Designing an antibody Fv against bacterial NinG

How can an antibody grip a largely helical surface crowded with charged and polar side chains? This site on the bacterial NinG protein mixes acids, bases and serines with a few aromatic rings. Each polar group a binder covers loses contact with water and generally needs a well-placed partner in return.

The target sequence: MNSTIIRKKRKLDCGCYDYAFSKNLCKAHATIKSTQKRVEKHEEQEESESIQNLISDLDFVFSHYIRNKYADDKGFVECYTCSKKAPIAEMSNGHYTSRSNYGLRFMEDNCRVQCYACNSKHETDITPFKIALEKEKQGITEWLETQARQVYKPTREELKQLLAEYRYKLNDVKKKFKK

The starting Fv: VH: EVQLQESGPSLVKPSQTLSLTCSVTGDSVRDGSWSWIRKFPGNKLEYMGYIQDDGSTYYHPSLKSRISITRDTSKNQYYLQLNSVTTEDTATYYCASRKNYVWGAGTTVTVSS VL: DIVLTQSPATLSVTPGDSVSLSCRASQSIDKYLHWYQQKSHESPRLLIKYTNELLSGIPSRFSGSGSGTDFTLSINSVETEDFGMYFCQQFDDSPPTFGGGTKLEIK

Modelled complex:
């Protein structure tokens, strides 16, 4: 006898009376389930990538809006936390609360222009940003911190609407340079 | 754990374009700033530039006319292109994450006839 | 550009010695200075950020001090694994710049 293992047909979870192929299914139903699982996984990946592409586009437009909004008519802007002046292209969109918080990532009150050094410093010390925000608008940092505790997940349609809004706003603020 | 890995040619002829890829795992190139830094023979380090989370770039003034840093967020990669290279561009090239303070292993590029 | 001048260029010591490496900036950079270590055939490793903040996993024998224009990396009781190149890097102003390095070698 060349084998000590003998397979028998039995009633499987798919309702068939057959040899078990995978997860107590016959070959035909195991194949269907595997195919369906692969299709579902692919569709989830495509939707996620589409949302991520919209977020990337909005990051670009929103950052340029913030930097242009706070710039003078010569295209120079001050760092919010150290007052260094530089062209818009050399500056960053600094976030008071983490960029991972989508409820605040594209919120104008959460964002100010920062130079490279100050933006880097935020990873370990938010205090200068907090002080500057509180000087501008008392109570704003407590409000932002409260909003940051809320879970928010934007839809594709909300992102498209924000993108259209900020494209318009960016074009509008750039009109000051055409004089 | 964030990891960066440089890839590209080890030998480039003068006047050609140097093209390098940085492959990133453990974080997204959509977030934070992603840098290129090079080390010349003699241990001189030069910060070449970076690409920010919003896709905008900063370049060292001496390189601005011939450098390009780009990214492909779907592949989680970012790239260095340096045009019109000379033997003075011979160096070890590193990609680096500003947010995580992590550097790649480096790739040595020689510019020679 | 902000010039960082490191001294000495080479420092020869015996394991167990305590050493100090100097980094001087051409203008005030406040506390915005990093210290890196690079051993042969390795990528740079960040030791200390913001002048004196030791990274997780770095031995406590490393410390940093200074402000403004004068900065020091100290190694208390050098170990054989500490030999290599040390670089300072400022990020107060663009472009970020590096010092020329100090080679720490066995006597």

All structures here are modeled, so every binding effect is a prediction rather than a measurement. Residues marked VH or VL belong to the binder, and all others to the target. Numbering is sequential along each chain. Each trial is compared with the incumbent, the best design so far.

1. If we introduce VH Y101G and VL D93S together, should we expect the binder to improve? Yes, a large improvement is expected. In CDR-H3, VH Gly101 gives up the tyrosine's hydrogen bond to Glu123, and in CDR-L3, VL Ser93 only grazes Lys84, where the aspartate made a salt bridge. The Fv repositions, losing the VH Asp31 bridge to Arg105 and VH Tyr50's contact with Tyr116. In exchange, VH Tyr58 meets Glu90, the VH Arg98 backbone bonds to Tyr116, and VL Tyr50 bonds to the Ala117 backbone. The new seating may explain the gain, but neither swap can be credited alone. Both enter the incumbent.

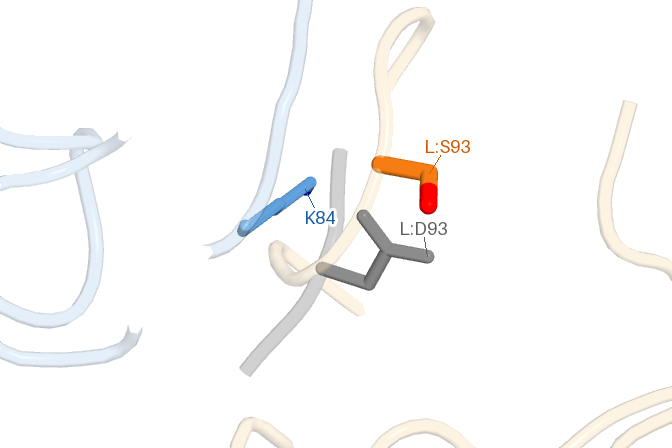
VL D93S beside target Lys84, with the old side chain gray, the new one orange and the target blue. Here and below, any dashes link polar atoms that lie close in one sampled model; only those that persist from model to model count as bonds in the text.

2. Is VH G55I harmful or helpful? Very harmful, the prediction suggests. VH Gly55 in CDR-H2 brushes Phe60, but with isoleucine there the complex cannot be modeled reliably. The loop may need glycine's flexibility or lack room for a branched side chain. Glycine stays.

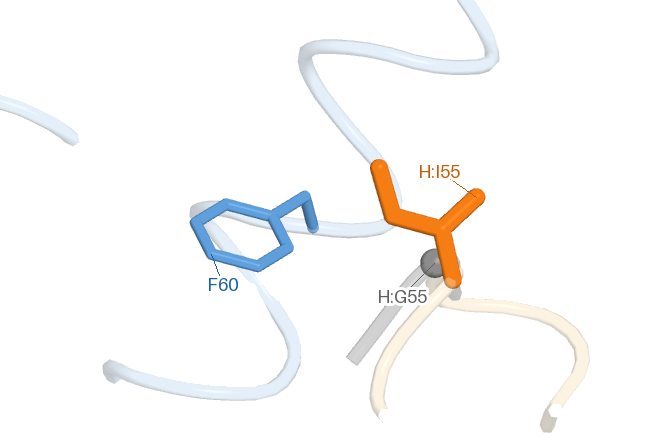
VH G55I near target Phe60.

3. Would you call VH R30K a gain or a loss for binding? Seemingly a loss, as modeled. VH Arg30 in CDR-H1 hydrogen-bonds to Arg99 through its backbone, whereas lysine makes only glancing contact. A new backbone bond between VH Asp54 and Phe60 does not compensate. Since the charge is unchanged, arginine's shape may help position the loop, and it is retained.

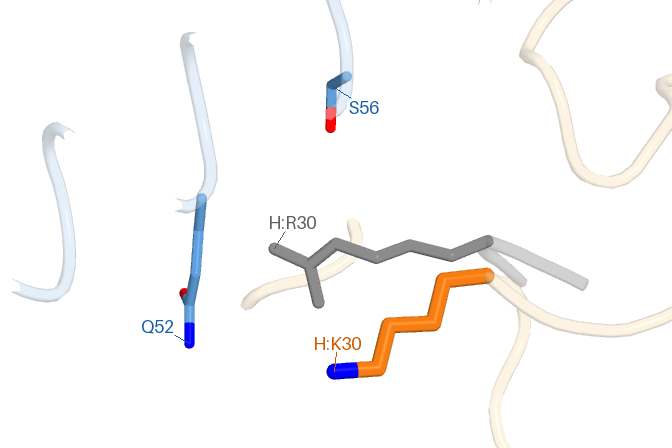
VH R30K with target Gln52 and Ser56.

4. Does VL D30N strengthen binding to the target? Yes, binding is predicted to strengthen. Neither side chain at this CDR-L1 position makes a lasting target contact, although VH Ser56 now rests against His64. Removing a negative charge might act indirectly, but the contacts do not explain the gain. The swap joins the incumbent.

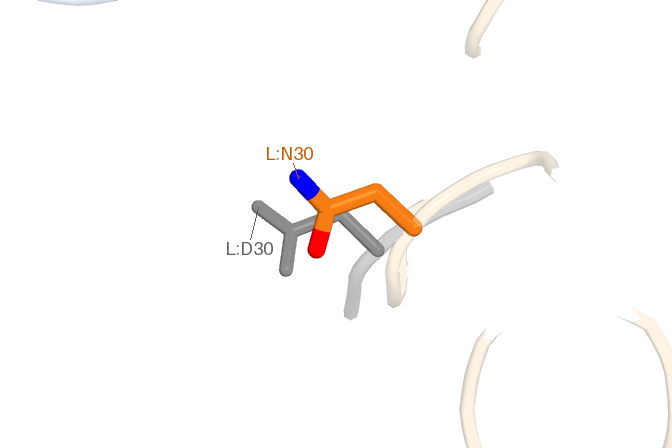
VL D30N, with no target residue close enough to draw.

5. How should we classify the effect of VL Y32F on affinity: enhancing, neutral or detrimental? Strongly detrimental, by prediction. Both rings lie against Ala117 from CDR-L1, but VL Tyr50 loses its hydrogen bond to that residue's backbone. The missing hydroxyl may help organize neighboring loops, though the contacts hardly account for so large a drop. Tyrosine stays.

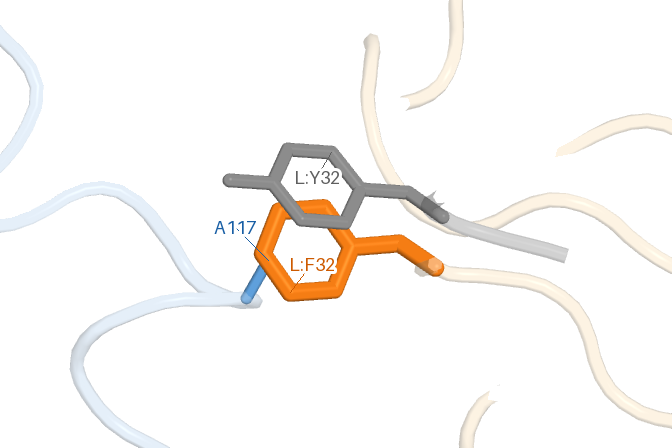
VL Y32F beside target Ala117.

6. If we introduce VH Q52I with VL Y32F, should we expect improvement? No, expect a steep decline. No dependable binding arrangement emerges. VH Gln52 in CDR-H2 bonds to Ser92 and the Met91 backbone, which an isoleucine side chain cannot do. However, VL Y32F already fares badly alone, so the glutamine's importance remains an inference. Neither swap is kept.

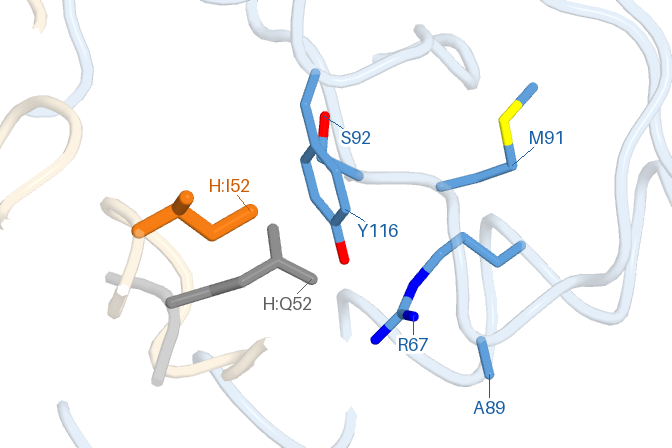
VH Q52I amid target Arg67, Ala89, Met91, Ser92 and Tyr116.

7. Is VL D92Q harmful or helpful? Apparently very harmful in the model. VL Asp92 in CDR-L3 holds Lys84 with both a salt bridge and a backbone hydrogen bond. With the longer, neutral glutamine, the Fv has no convincing placement, suggesting that this charge pair anchors the light chain. The incumbent stands.

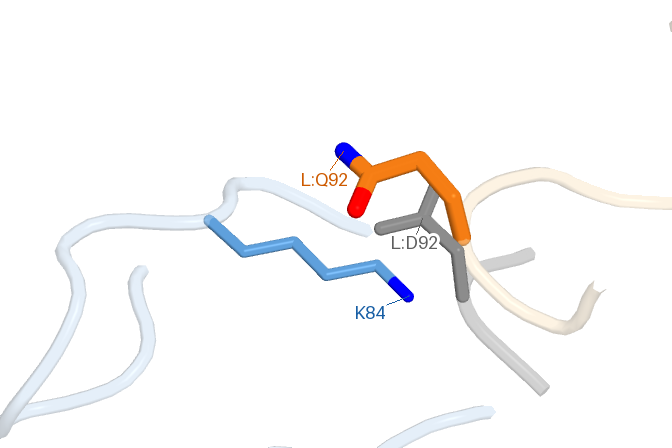
VL D92Q beside target Lys84.

8. In your view, is VH D54S a gain or a loss? Seemingly a large loss of predicted binding. VH Asp54 in CDR-H2 sits against Asp59 and Ser63, hydrogen-bonds to Ser63 and forms a salt bridge with Arg67. Serine preserves only the backbone bond to Phe60, while nearby VH Ser56 trades its packing against Phe60 and His64 for a hydrogen bond to His64. Serine probably lacks the reach and charge this helix calls for, so aspartate remains.

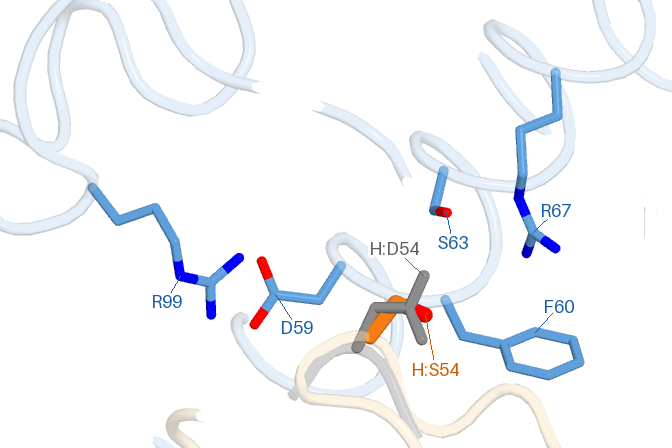
VH D54S with target Asp59, Phe60, Ser63, Arg67 and Arg99.

9. Does VL S94D strengthen binding? No, computed binding gets much weaker. VL Ser94 in CDR-L3 lies against Glu90, but the aspartate ends up against Ala117, with the Fv docked differently. Repulsion between the two acids is a plausible cause. The swap is dropped.

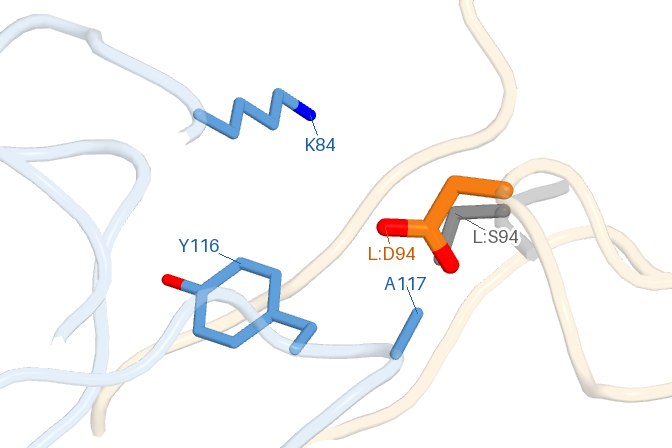
VL S94D with target Lys84, Tyr116 and Ala117, the old binder laid onto the new pose.

10. Is the pair VH Y50N and VL S93N enhancing, neutral or detrimental? Strongly detrimental to predicted affinity. VH Tyr50 in CDR-H2 skims Ala89 and Glu90, while its replacement meets Tyr116 in a different binding orientation. VL Asn93 loses the serine's faint contact with Lys84. The large ring may have supported the earlier arrangement, but the two effects cannot be separated. Both swaps are discarded.

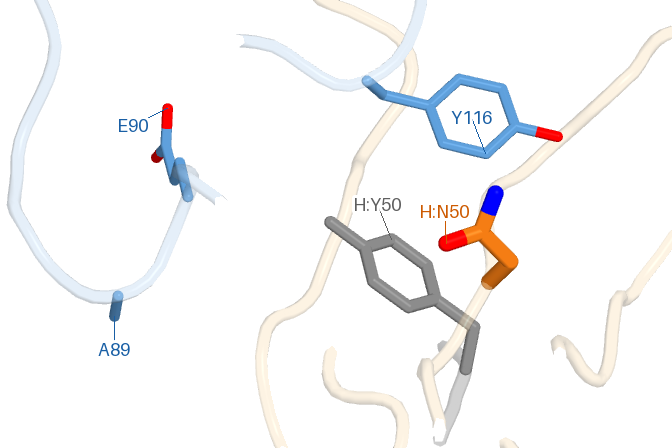
VH Y50N near target Ala89, Glu90 and Tyr116.

11. If we introduce VH S33H, should we expect the binder to improve? Yes, improvement is expected. VH Ser33 in CDR-H1 has no regular partner, whereas histidine hydrogen-bonds to Ser92 and leans against Tyr116. A polar ring seems suited to this half-polar, half-aromatic spot. As the Fv adjusts, VH Tyr50 regains Tyr116, and VH Arg98 bonds to Asn119 and contacts Ser120. The VH Ser56 contact with His64 disappears, as do the bonds from VH Arg98 to Tyr116 and from VL Tyr50 to Ala117. This design becomes the incumbent.

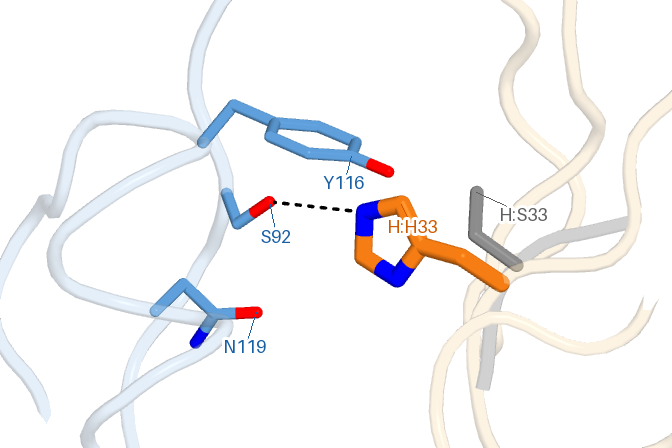
VH S33H with target Ser92, Tyr116 and Asn119.

12. Is VL S94Q harmful or helpful? Neither, according to the model. Glutamine keeps the serine's contact with Glu90 and also reaches Tyr116, to no clear benefit. That a larger, neutral residue is tolerated suggests aspartate's trouble here is its charge. Serine stays.

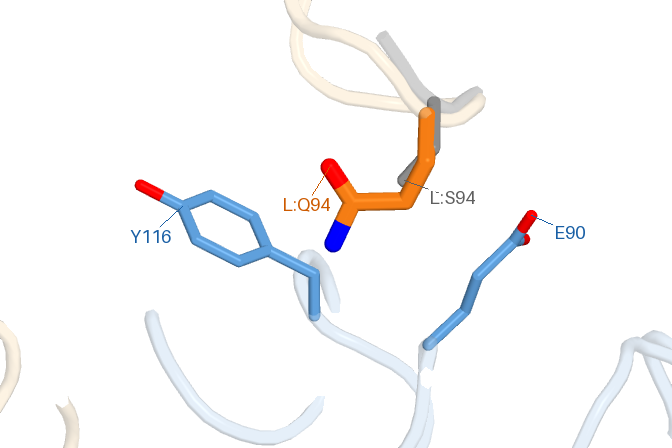
VL S94Q beside target Glu90 and Tyr116.

13. Would you judge VH Y58F with VH R98E a gain or a loss? Seemingly a heavy loss, as computed. VH Phe58 in CDR-H2 meets Glu90 just as tyrosine does. VH Arg98 in CDR-H3 lies along Tyr116, Asn119 and Ser120, bonding to Asn119 and pairing with Glu123, but glutamate keeps only the Tyr116 contact. VL Tyr50 also loses its bond to Ser120. Charge reversal near Glu123 is the likelier culprit, though this trial does not isolate it. Neither swap is adopted.

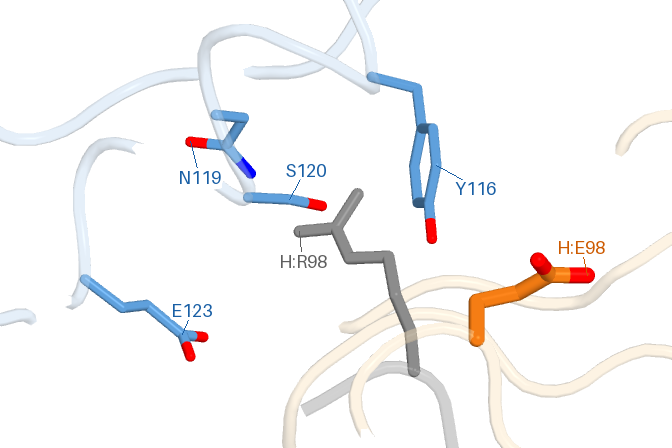
VH R98E with target Tyr116, Asn119, Ser120 and Glu123.

14. Does VL K49R strengthen binding? No, predicted binding stays about the same. The framework lysine has no persistent target contact, and arginine merely grazes Thr124. A like-charged swap at the rim appears to matter little, and the incumbent is unchanged.

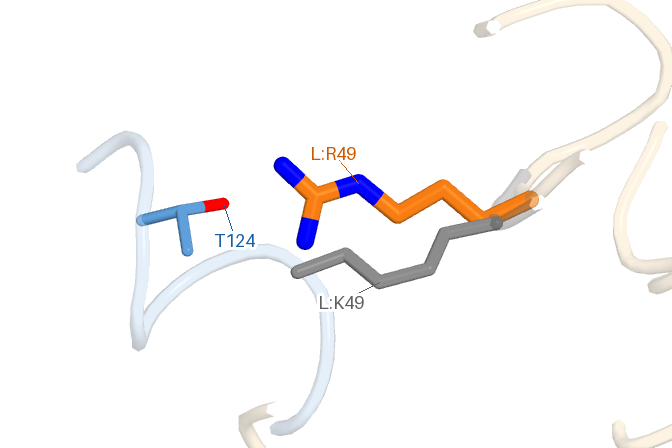
VL K49R near target Thr124.

15. How would you classify VH R98L: enhancing, neutral or detrimental? Strongly detrimental, the model predicts. Leucine scarcely reaches Tyr116 and gives up arginine's contacts with Asn119, Ser120 and Glu123. VL Tyr50 again loses its Ser120 bond, and a new salt bridge from VH Lys99 to Glu123 does not make up the difference. Losing arginine is thus costly even without charge reversal, probably because it combines length, hydrogen bonding and positive charge. Arginine stays.

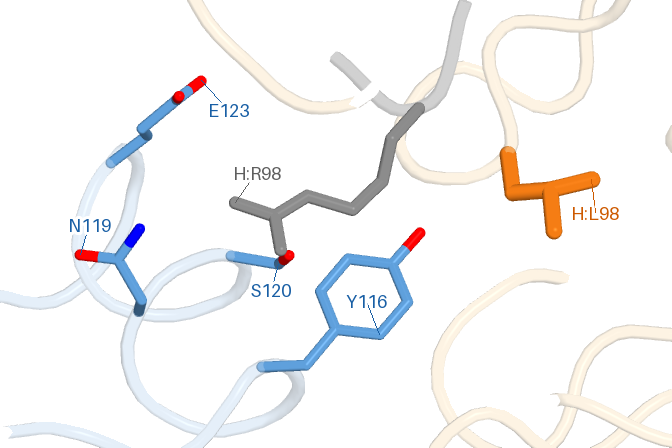
VH R98L with target Tyr116, Asn119, Ser120 and Glu123.

The best design overall comes from trial 11 and carries VH S33H, VH Y101G, VL D30N and VL D93S. It is predicted to bind far better than the starting Fv, and its interface is modeled with confidence.

Its sequence: VH: EVQLQESGPSLVKPSQTLSLTCSVTGDSVRDGHWSWIRKFPGNKLEYMGYIQDDGSTYYHPSLKSRISITRDTSKNQYYLQLNSVTTEDTATYYCASRKNGVWGAGTTVTVSS VL: DIVLTQSPATLSVTPGDSVSLSCRASQSINKYLHWYQQKSHESPRLLIKYTNELLSGIPSRFSGSGSGTDFTLSINSVETEDFGMYFCQQFDSSPPTFGGGTKLEIK

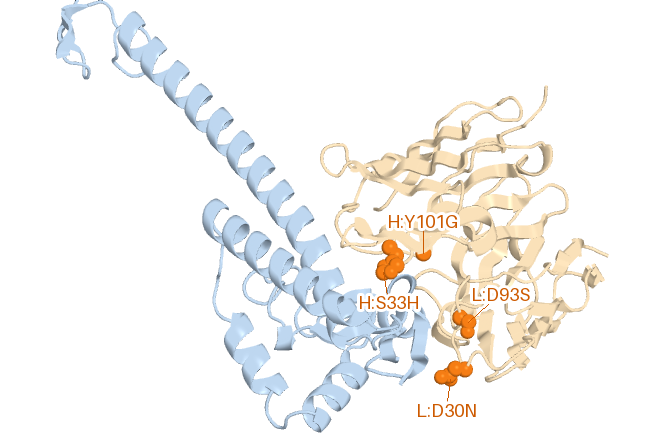
The final complex, with the target pale blue, the binder pale orange and side chains that differ from the start as orange spheres.

What does this target want from a binder? The predictions favor well-placed complementary charges: VH Asp54 for Arg67 and Ser63, VL Asp92 for Lys84, and VH Arg98 for Glu123 and Asn119. In the final model, VH Asp31 and VH Asp53 also pair with Arg99, and VL Glu53 with Lys121, though no trial tests them.

Around Tyr116 and Ala117, the models favor rings, notably a polar histidine at VH 33 and tyrosine with its hydroxyl at VL 32. VH Tyr50 and VL Phe91 add packing, and VH Gln52 supplies hydrogen bonds to Met91 and Ser92. Arginine is preferred to lysine at VH 30, and asparagine to aspartate at VL 30, while VH Gly101 and VL Ser93 are supported only as a pair.

The predictions argue against a bulky residue at VH 55, an acid at VL 94 beside Glu90, and neutral replacements for the three tested charged anchors. Extra contact alone, as at VL 49 or VL 94, brings no expected gain.